The target is acylphosphatase from an unclassified member of the Elusimicrobiota; the sequence may be one domain of it.

Target sequence: MLKYRIIVTGRVQGIGYRYFVVNAAKKYCITGWVRNLLSEQVEALAEGEEADINDFLEYIKTKHPYALVKNVTCSKSEIKKPEFSDFRVNF

The binder is a nanobody, numbered sequentially along the chain shown. Starting design: EVKLVESGGGLVQPGGSLRLSCAASGSISIFRQMGWYRQTPGKQRDLVADILGENITSYGDSVKGRFTISRDNTKNTVYLQMNSLKPEDTAVYYCYGRITPRLTYWGQGTQVTVSS

Co-folded model of the target and the binder:
């Protein structure tokens, strides 16, 4: 089981992107959170199996009708069990 | 049958740089995910970096900011640019490529030694 810290760069704020990410996380059984950064980026923490997280990453990069995602960069580490029971917007 | 071959390892002083290459005998476009693990003697393999598709990049915490992964399908090669090398980066570096969740190919490894 892995934990990813994800930085999404592009036109991704002010268009409902965080709630799109929440819905994607439910689709792929991902727990964690998502928030806007002051740098016009979106940050997420995602916990799950690597195959599910890979599908989640490709979905959030490509499937929002109004987002222009320029870059997705992650850090990842192994974890024994998830810290979160759901996926929510953090502020 | 696809084989992965690493190159570019060697001995370097702390603070130095190396560029590792991972060449495939077939097209690397078949790999959804390619990347690098490293192993020091007596330890488990440690994630270094990978790239999902063309440009979704992931890094282990210990190398983020110092290492950069890139993928060149026209050269059938994945690169790992390693900057600001530390003695702790000394390891055998293994390239891998994943076609499906169950089908992963590994290279033979290349030694990187960082020593003053």
């Amino acid at each position: 089981m892995l934990k990813y810290r994800i930085i999404v760069t592009g036109r991704v704020q002010g268009i409902g992107y965080r709630y799109f990410v929440v819905n994607a996380a439910k689709k792929y059984c991902i727990t964690g959170w998502v928030r806007n950064l002051l740098s016009e980026q979106v940050e997420a923490l995602a916990e799950g199996e690597e195959a599910d997280i890979n599908d989640f990453l490709e979905y959030i990069k490509t499937k929002h009708p109004y987002a222009l995602v320029k870059n997705v960069t992650c850090s990842k580490s192994e974890i024994k069990k998830p810290e979160f029971s759901d996926f929510r917007v953090n502020f | 049958e696809v084989k992965l071959v690493e190159s570019g390892g060697g001995l370097v002083q702390p603070g130095g740089s190396l560029r590792l290459s991972c060449a495939a005998s077939g097209s690397i476009s078949i790999f959804r995910q390619m990347g690098w693990y490293r192993q020091t003697p007596g330890k488990q393999r440690d994630l270094v970096a990978d790239i999902l598709g063309e440009n979704i990049t992931s890094y282990g915490d210990s190398v983020k900011g110092r290492f950069t992964i890139s993928r060149d399908n026209t050269k059938n090669t994945v690169y790992l640019q390693m900057n600001s090398l530390k003695p702790e980066d000394t390891a055998v570096y293994y390239c891998y490529g994943r076609i499906t969740p169950r089908l992963t190919y590994w290279g033979q490894g290349t030694q990187v030694t960082v020593s003053s």

Every structure and every outcome described here was computed, not measured.

The first candidate carried R32H, in CDR1, and its predicted effect was negative. In the starting design, which served as the reference, the binder's Arg32 formed salt bridges with the target's helix residues Asp55 and Glu58. His32 kept only a marginal contact with Glu58. Histidine is shorter and mostly uncharged at neutral pH, so it was probably a weaker partner for two acids. The starting design remained the reference.

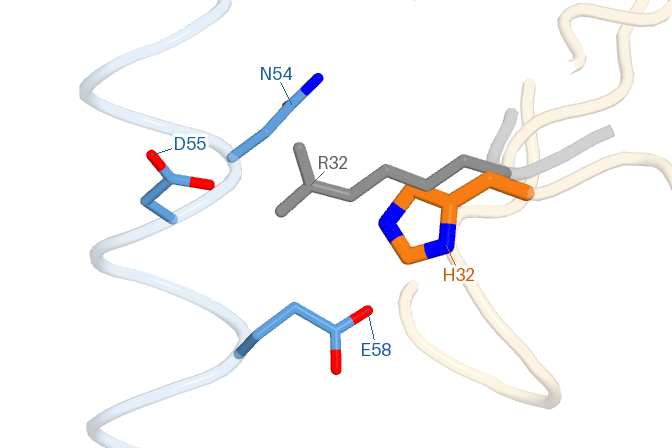
Close-up of R32H, with the old side chain in gray, the new one in orange and target residues Asn54, Asp55 and Glu58 in blue. Throughout, dashed lines are the polar contacts of just the one model drawn; the text counts only contacts that most of the models share.

Next came S58F, in CDR2. It scored far below the reference. Ser58 had rested against the target's Lys76, on a strand. With phenylalanine there, the model no longer placed the nanobody with confidence, so no new contacts could be read. A likely reason is size: a large aromatic ring replaced a very small side chain at a close contact. Ser58 was kept.

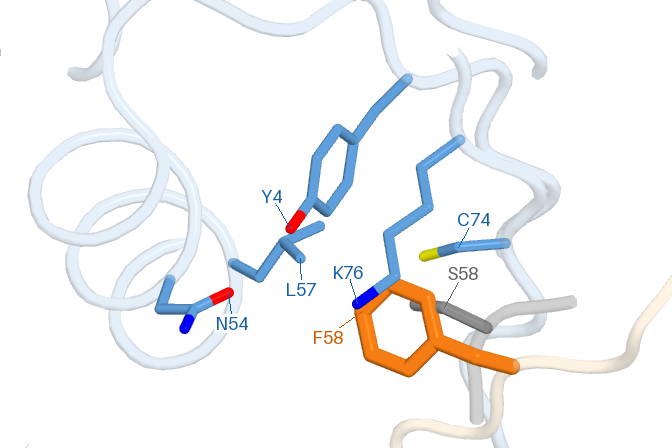
Close-up of S58F, with target residues Tyr4, Asn54, Leu57, Cys74 and Lys76 drawn.

The edit D50Y, also in CDR2, was predicted to be strongly harmful. The binder's Asp50 made a salt bridge with the target's Lys76, although it also sat near the target's Glu50, a like charge. Tyrosine would remove that repulsion, but it would give up the salt bridge too, and the predicted complex lost its confident placement. The inference is that the attraction to Lys76 was worth more than relief from Glu50. The reference was unchanged.

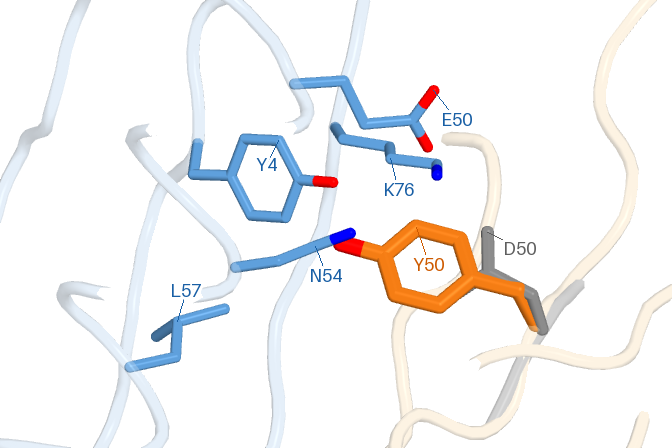
Close-up of D50Y, the variant laid onto the earlier design's pose, with target residues Tyr4, Glu50, Asn54, Leu57 and Lys76 drawn.

In CDR3, P101A was tried, and the candidate scored below the reference. Pro101 had only a slight contact with the target's Ala51, and Ala101 had much the same. The visible change lay elsewhere: the binder's Tyr59 no longer packed against the target's Thr73. Replacing proline can loosen a loop, which may have contributed, but the contacts do not settle the matter. Pro101 stayed.

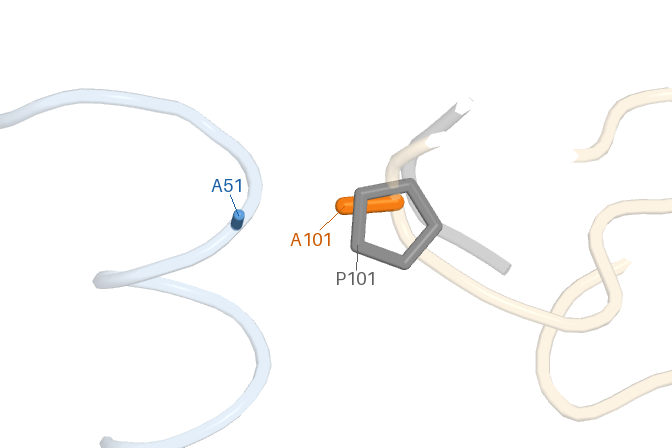
Close-up of P101A, with target residue Ala51 drawn.

Y59H, at the end of CDR2, made little difference to the prediction. Tyr59 had packed on the target's Thr73, while its backbone hydrogen-bonded with the backbone of Cys74 and Lys76. His59 lost the packing and kept both backbone bonds. Since those bonds do not depend on the side chain, their survival may explain why the swap was nearly neutral. With no gain to carry forward, Tyr59 was retained.

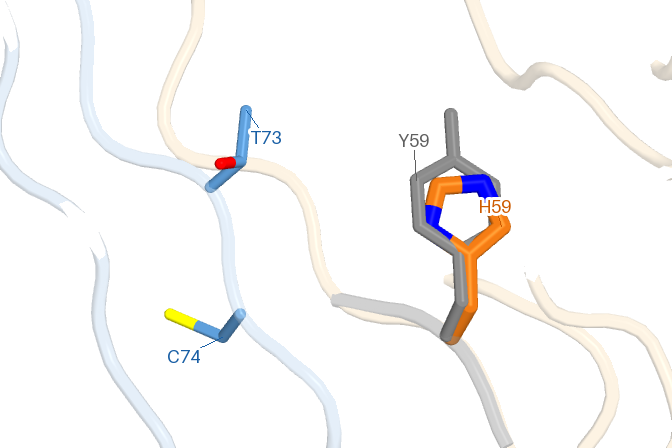
Close-up of Y59H, with target residues Thr73 and Cys74 drawn.

The candidate with I56V, in CDR2, scored far below the reference. Ile56 had packed against four target residues: Leu57, Glu58 and Lys61 on the helix, and Val72 on the neighboring strand. Valine is also greasy but one carbon smaller, and with it the model found no placement it could trust. The smaller side chain may have filled this spot less well. Ile56 was kept.

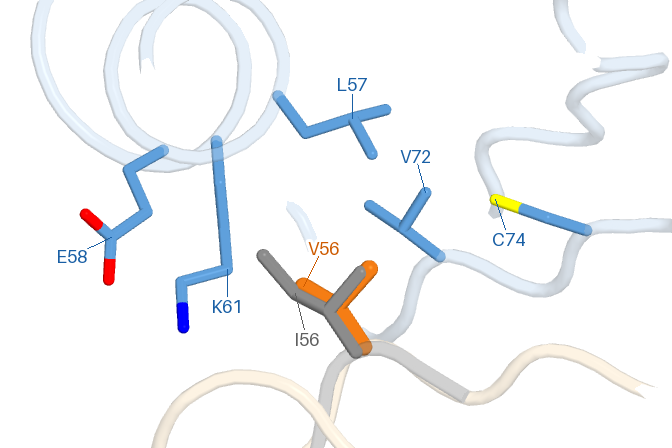
Close-up of I56V, with target residues Leu57, Glu58, Lys61, Val72 and Cys74 drawn.

At another CDR2 position, L52Y was predicted to be very harmful. Leu52 had lain against the target's Asn54, Leu57 and Glu58, all on the helix. Tyrosine brought a bulkier, aromatic side chain with a polar end, and confidence in the bound arrangement disappeared. Poor fit in a space occupied by leucine is a reasonable inference. The reference still carried Leu52.

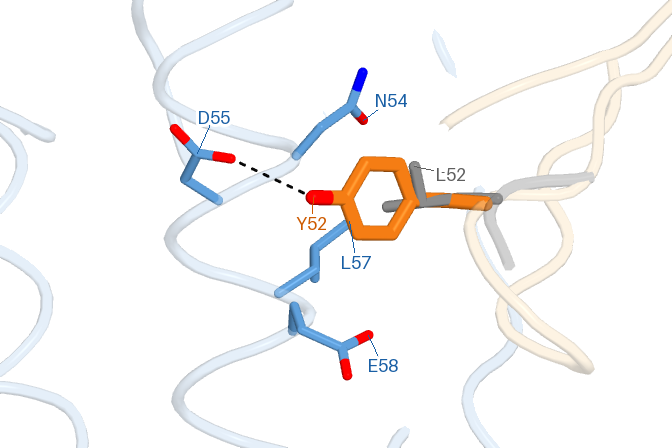
Close-up of L52Y, with target residues Asn54, Asp55, Leu57 and Glu58 drawn.

The edit T100N, in CDR3, had a positive predicted effect. Neither Thr100 nor Asn100 held a steady contact with the target, and the binder's Tyr59 lost its packing on Thr73 in this model. The contacts therefore do not explain the gain; an effect within the nanobody's own loop is possible, but nothing here shows it. The candidate became the new reference, so Asn100 was carried forward.

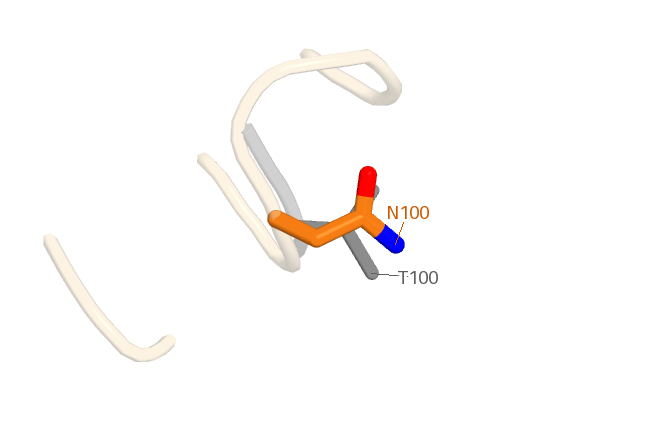
Close-up of T100N, with no target residue close enough to be drawn.

On that background, I56L was tried, and it scored far below the new reference. Ile56 still packed on the target's Leu57, Glu58, Lys61 and Val72. Leucine has the same number of carbons and is just as greasy, yet the complex could not be placed confidently. Because size and greasiness were matched, the difference in side-chain shape is the likeliest cause. Ile56 stayed in place.

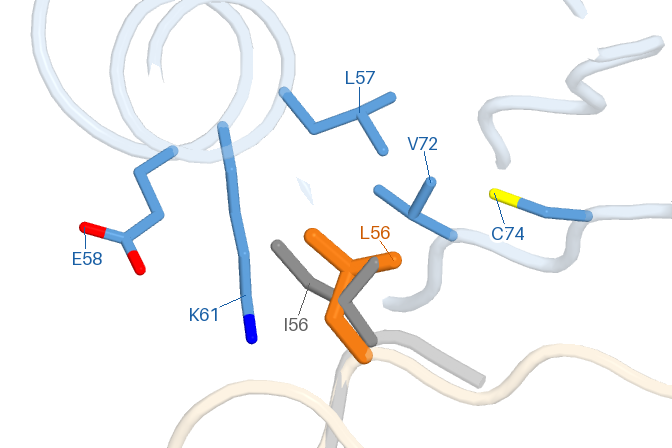
Close-up of I56L, with target residues Leu57, Glu58, Lys61, Val72 and Cys74 drawn.

S58A returned to the CDR2 position beside the target's Lys76, and the edit was predicted to be helpful. Ala58 packed on Lys76 just as Ser58 had. Alanine is as small as serine but lacks its hydroxyl, so a plausible reading is that this spot gained from losing a polar group that had no recorded hydrogen bond to the target. The candidate became the reference, now carrying both Asn100 and Ala58.

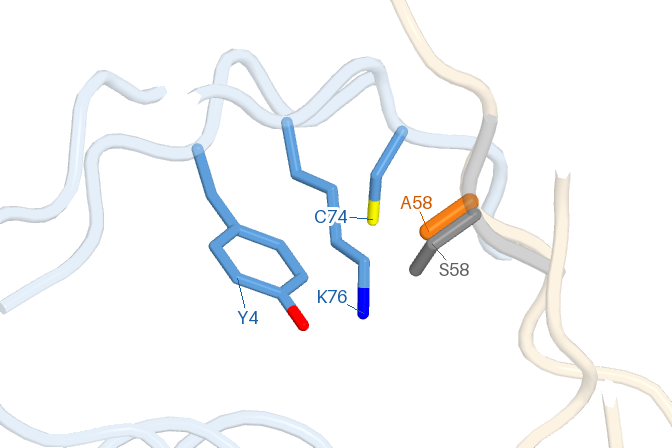
Close-up of S58A, with target residues Tyr4, Cys74 and Lys76 drawn.

L52R put a positive charge where Leu52 packed on the target's Asn54, Leu57 and Glu58. Its predicted effect was strongly negative. Glu58 might seem an attractive partner for arginine, but the model gave no dependable placement in which such a pairing could be seen. Arginine is long and charged, and probably suited a site used by a compact, greasy side chain poorly. Leu52 was retained.

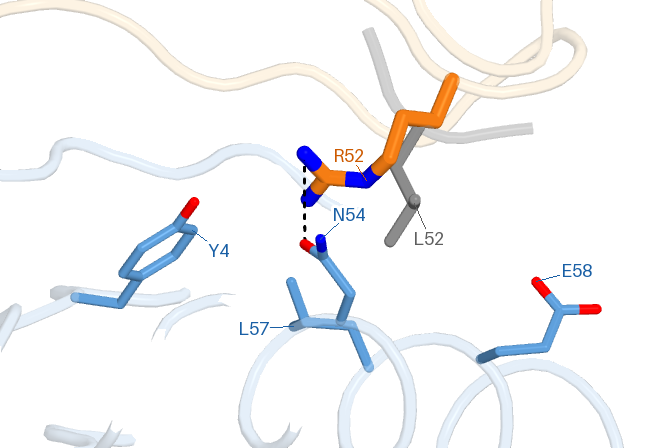
Close-up of L52R, with target residues Tyr4, Asn54, Leu57 and Glu58 drawn.

In CDR1, Q33N was predicted to be very harmful. Gln33 had hydrogen-bonded to two residues on the target's helix, Glu50 and Asn54. Asn33 kept the bond to Asn54 but lost the one to Glu50. Asparagine carries the same amide group on a side chain one carbon shorter, so insufficient reach is the simplest inference. The reference kept Gln33.

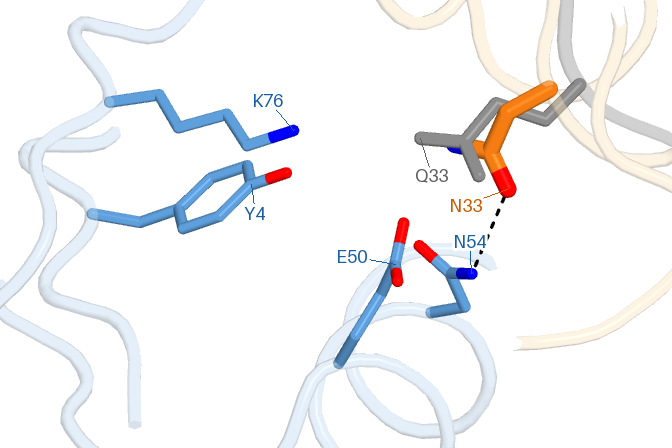
Close-up of Q33N, with target residues Tyr4, Glu50, Asn54 and Lys76 drawn.

The candidate with L52A also scored far below the reference. This edit kept the position nonpolar but removed most of the side chain that had covered the target's Asn54, Leu57 and Glu58. The model then lost confidence in how the partners sat together. Alanine was probably too small to replace leucine's packing. Leu52 remained.

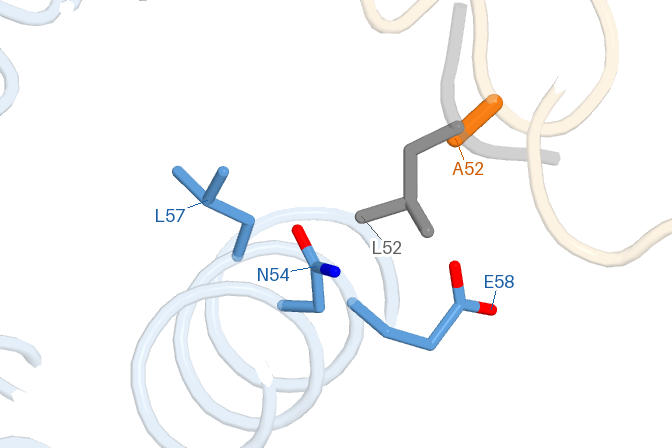
Close-up of L52A, with target residues Asn54, Leu57 and Glu58 drawn.

T57V, in CDR2, was predicted to be harmless, scoring about level with the reference. The backbone of Thr57 had hydrogen-bonded with the backbone of the target's Val72 and Cys74. In the variant, the bond with Cys74 remained, the one with Val72 was no longer seen, and Val57 packed on Thr73. The new packing may have offset the missing bond. As the edit brought no clear gain, Thr57 was kept.

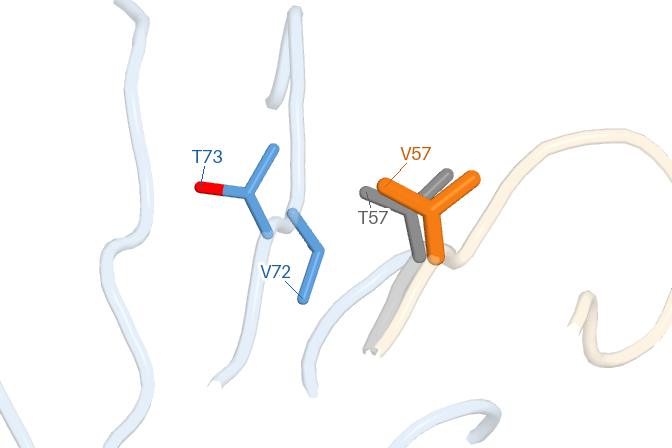
Close-up of T57V, with target residues Val72 and Thr73 drawn.

With L52I, the prediction again fell far below the reference. Isoleucine matches leucine in size and greasiness, but Ile52 packed only on the target's Asn54; the contacts with Leu57 and Glu58 were gone. Its side chain branches closer to the backbone, and that difference in shape may have kept it from covering the same surface. Leu52 was carried on.

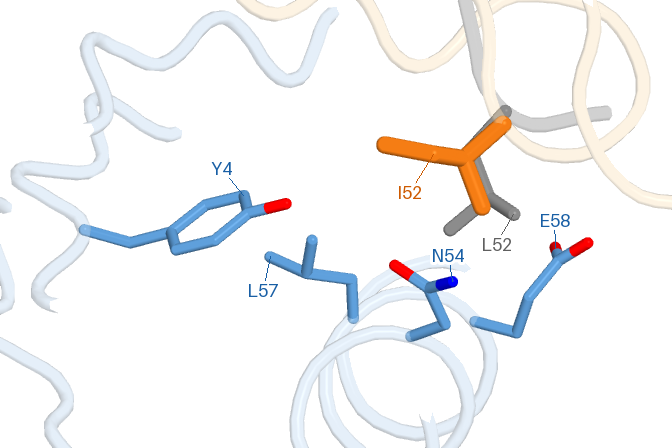
Close-up of L52I, with target residues Tyr4, Asn54, Leu57 and Glu58 drawn.

A58L enlarged the side chain that packed on the target's Lys76, and it was predicted to be very harmful. Leucine is nonpolar like alanine, but considerably bigger, and no trustworthy placement came out of the model. Crowding is the likely reason, since the tolerated side chains here, serine and alanine, were both small. The reference kept Ala58.

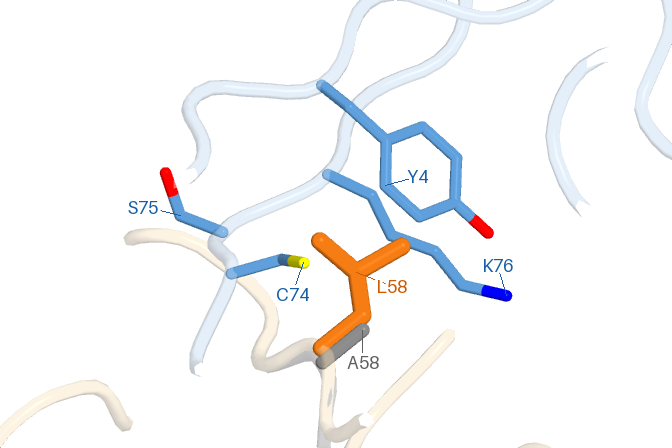
Close-up of A58L, the variant laid onto the earlier design's pose, with target residues Tyr4, Cys74, Ser75 and Lys76 drawn.

R32M, in CDR1, scored far below the reference. There, Arg32 packed on the target's Asn54 and made salt bridges with Asp55 and Glu58. Met32 had no steady contact with the target, and the neighboring Gln33 lost its hydrogen bond to Glu50. Methionine is long but uncharged, so length alone probably could not replace arginine's attraction to the two acids. Arg32 was retained.

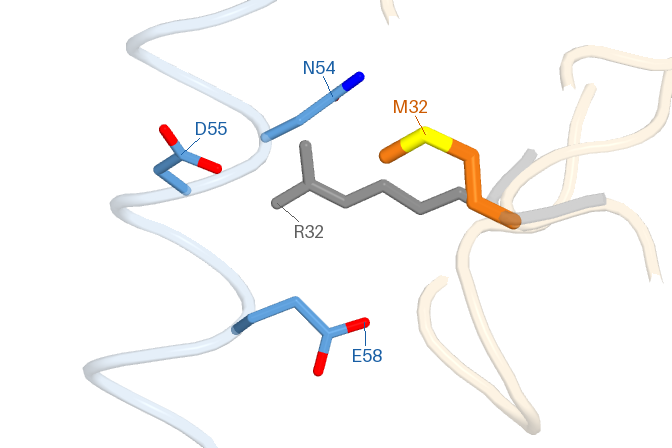
Close-up of R32M, with target residues Asn54, Asp55 and Glu58 drawn.

In CDR3, Y96A had a strongly negative predicted effect. Tyr96 had only brushed the target's Lys76, and Ala96 did not touch the target steadily. Losing so slight a contact hardly accounts for so large a drop. The tyrosine may have helped support the nanobody's own loops, but the contacts do not show this. Tyr96 stayed, and the reference with Asn100 and Ala58 stood as the overall best.

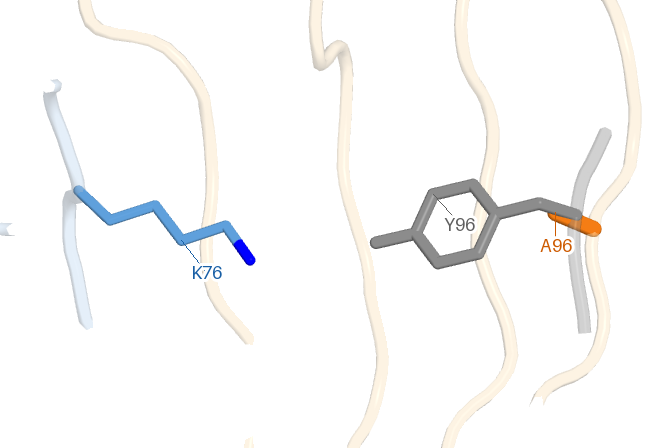
Close-up of Y96A, with target residue Lys76 drawn.

The final design differed from the start by T100N/S58A and was predicted to be far better, with moderate confidence in its modelled interface. Final design: EVKLVESGGGLVQPGGSLRLSCAASGSISIFRQMGWYRQTPGKQRDLVADILGENITAYGDSVKGRFTISRDNTKNTVYLQMNSLKPEDTAVYYCYGRINPRLTYWGQGTQVTVSS

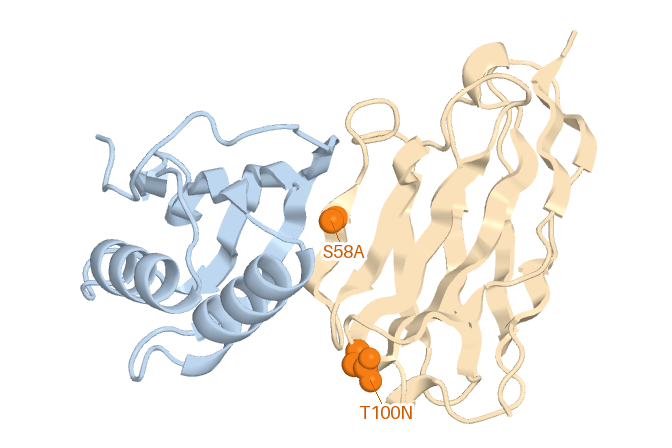
The whole final complex, with the target in pale blue, the binder in pale orange and the side chains that differ from the start as orange spheres.

For this target, the predictions favor a binder that meets the acidic helix and the adjoining strand together. Against the helix, position 32 needs a positive charge near Asp55 and Glu58: arginine did better than histidine or methionine. Position 33 favors glutamine, which reached both Glu50 and Asn54. The binder's Arg98 also paired with Glu50, but it was never varied, so its importance is untested.

The greasy contacts were exacting. Position 52 favors leucine; tyrosine, arginine, alanine and isoleucine were all predicted to be far worse. Position 56 favors isoleucine over valine and leucine. Neither should be treated as a place for any nonpolar residue.

Along the strand, Asp50 suits Lys76 despite the nearby Glu50, at least compared with tyrosine. Position 58 wants a small side chain, with alanine ahead of serine, and phenylalanine and leucine should be avoided. Positions 57 and 59 contribute backbone hydrogen bonds and looked more forgiving: valine and histidine, respectively, were nearly neutral.

In CDR3, the predictions favor Asn100 over Thr100, Pro101 over alanine and Tyr96 over alanine, though direct contacts explain none of these preferences well. A residue that scarcely touches the target may still matter, and should not be assumed free to change.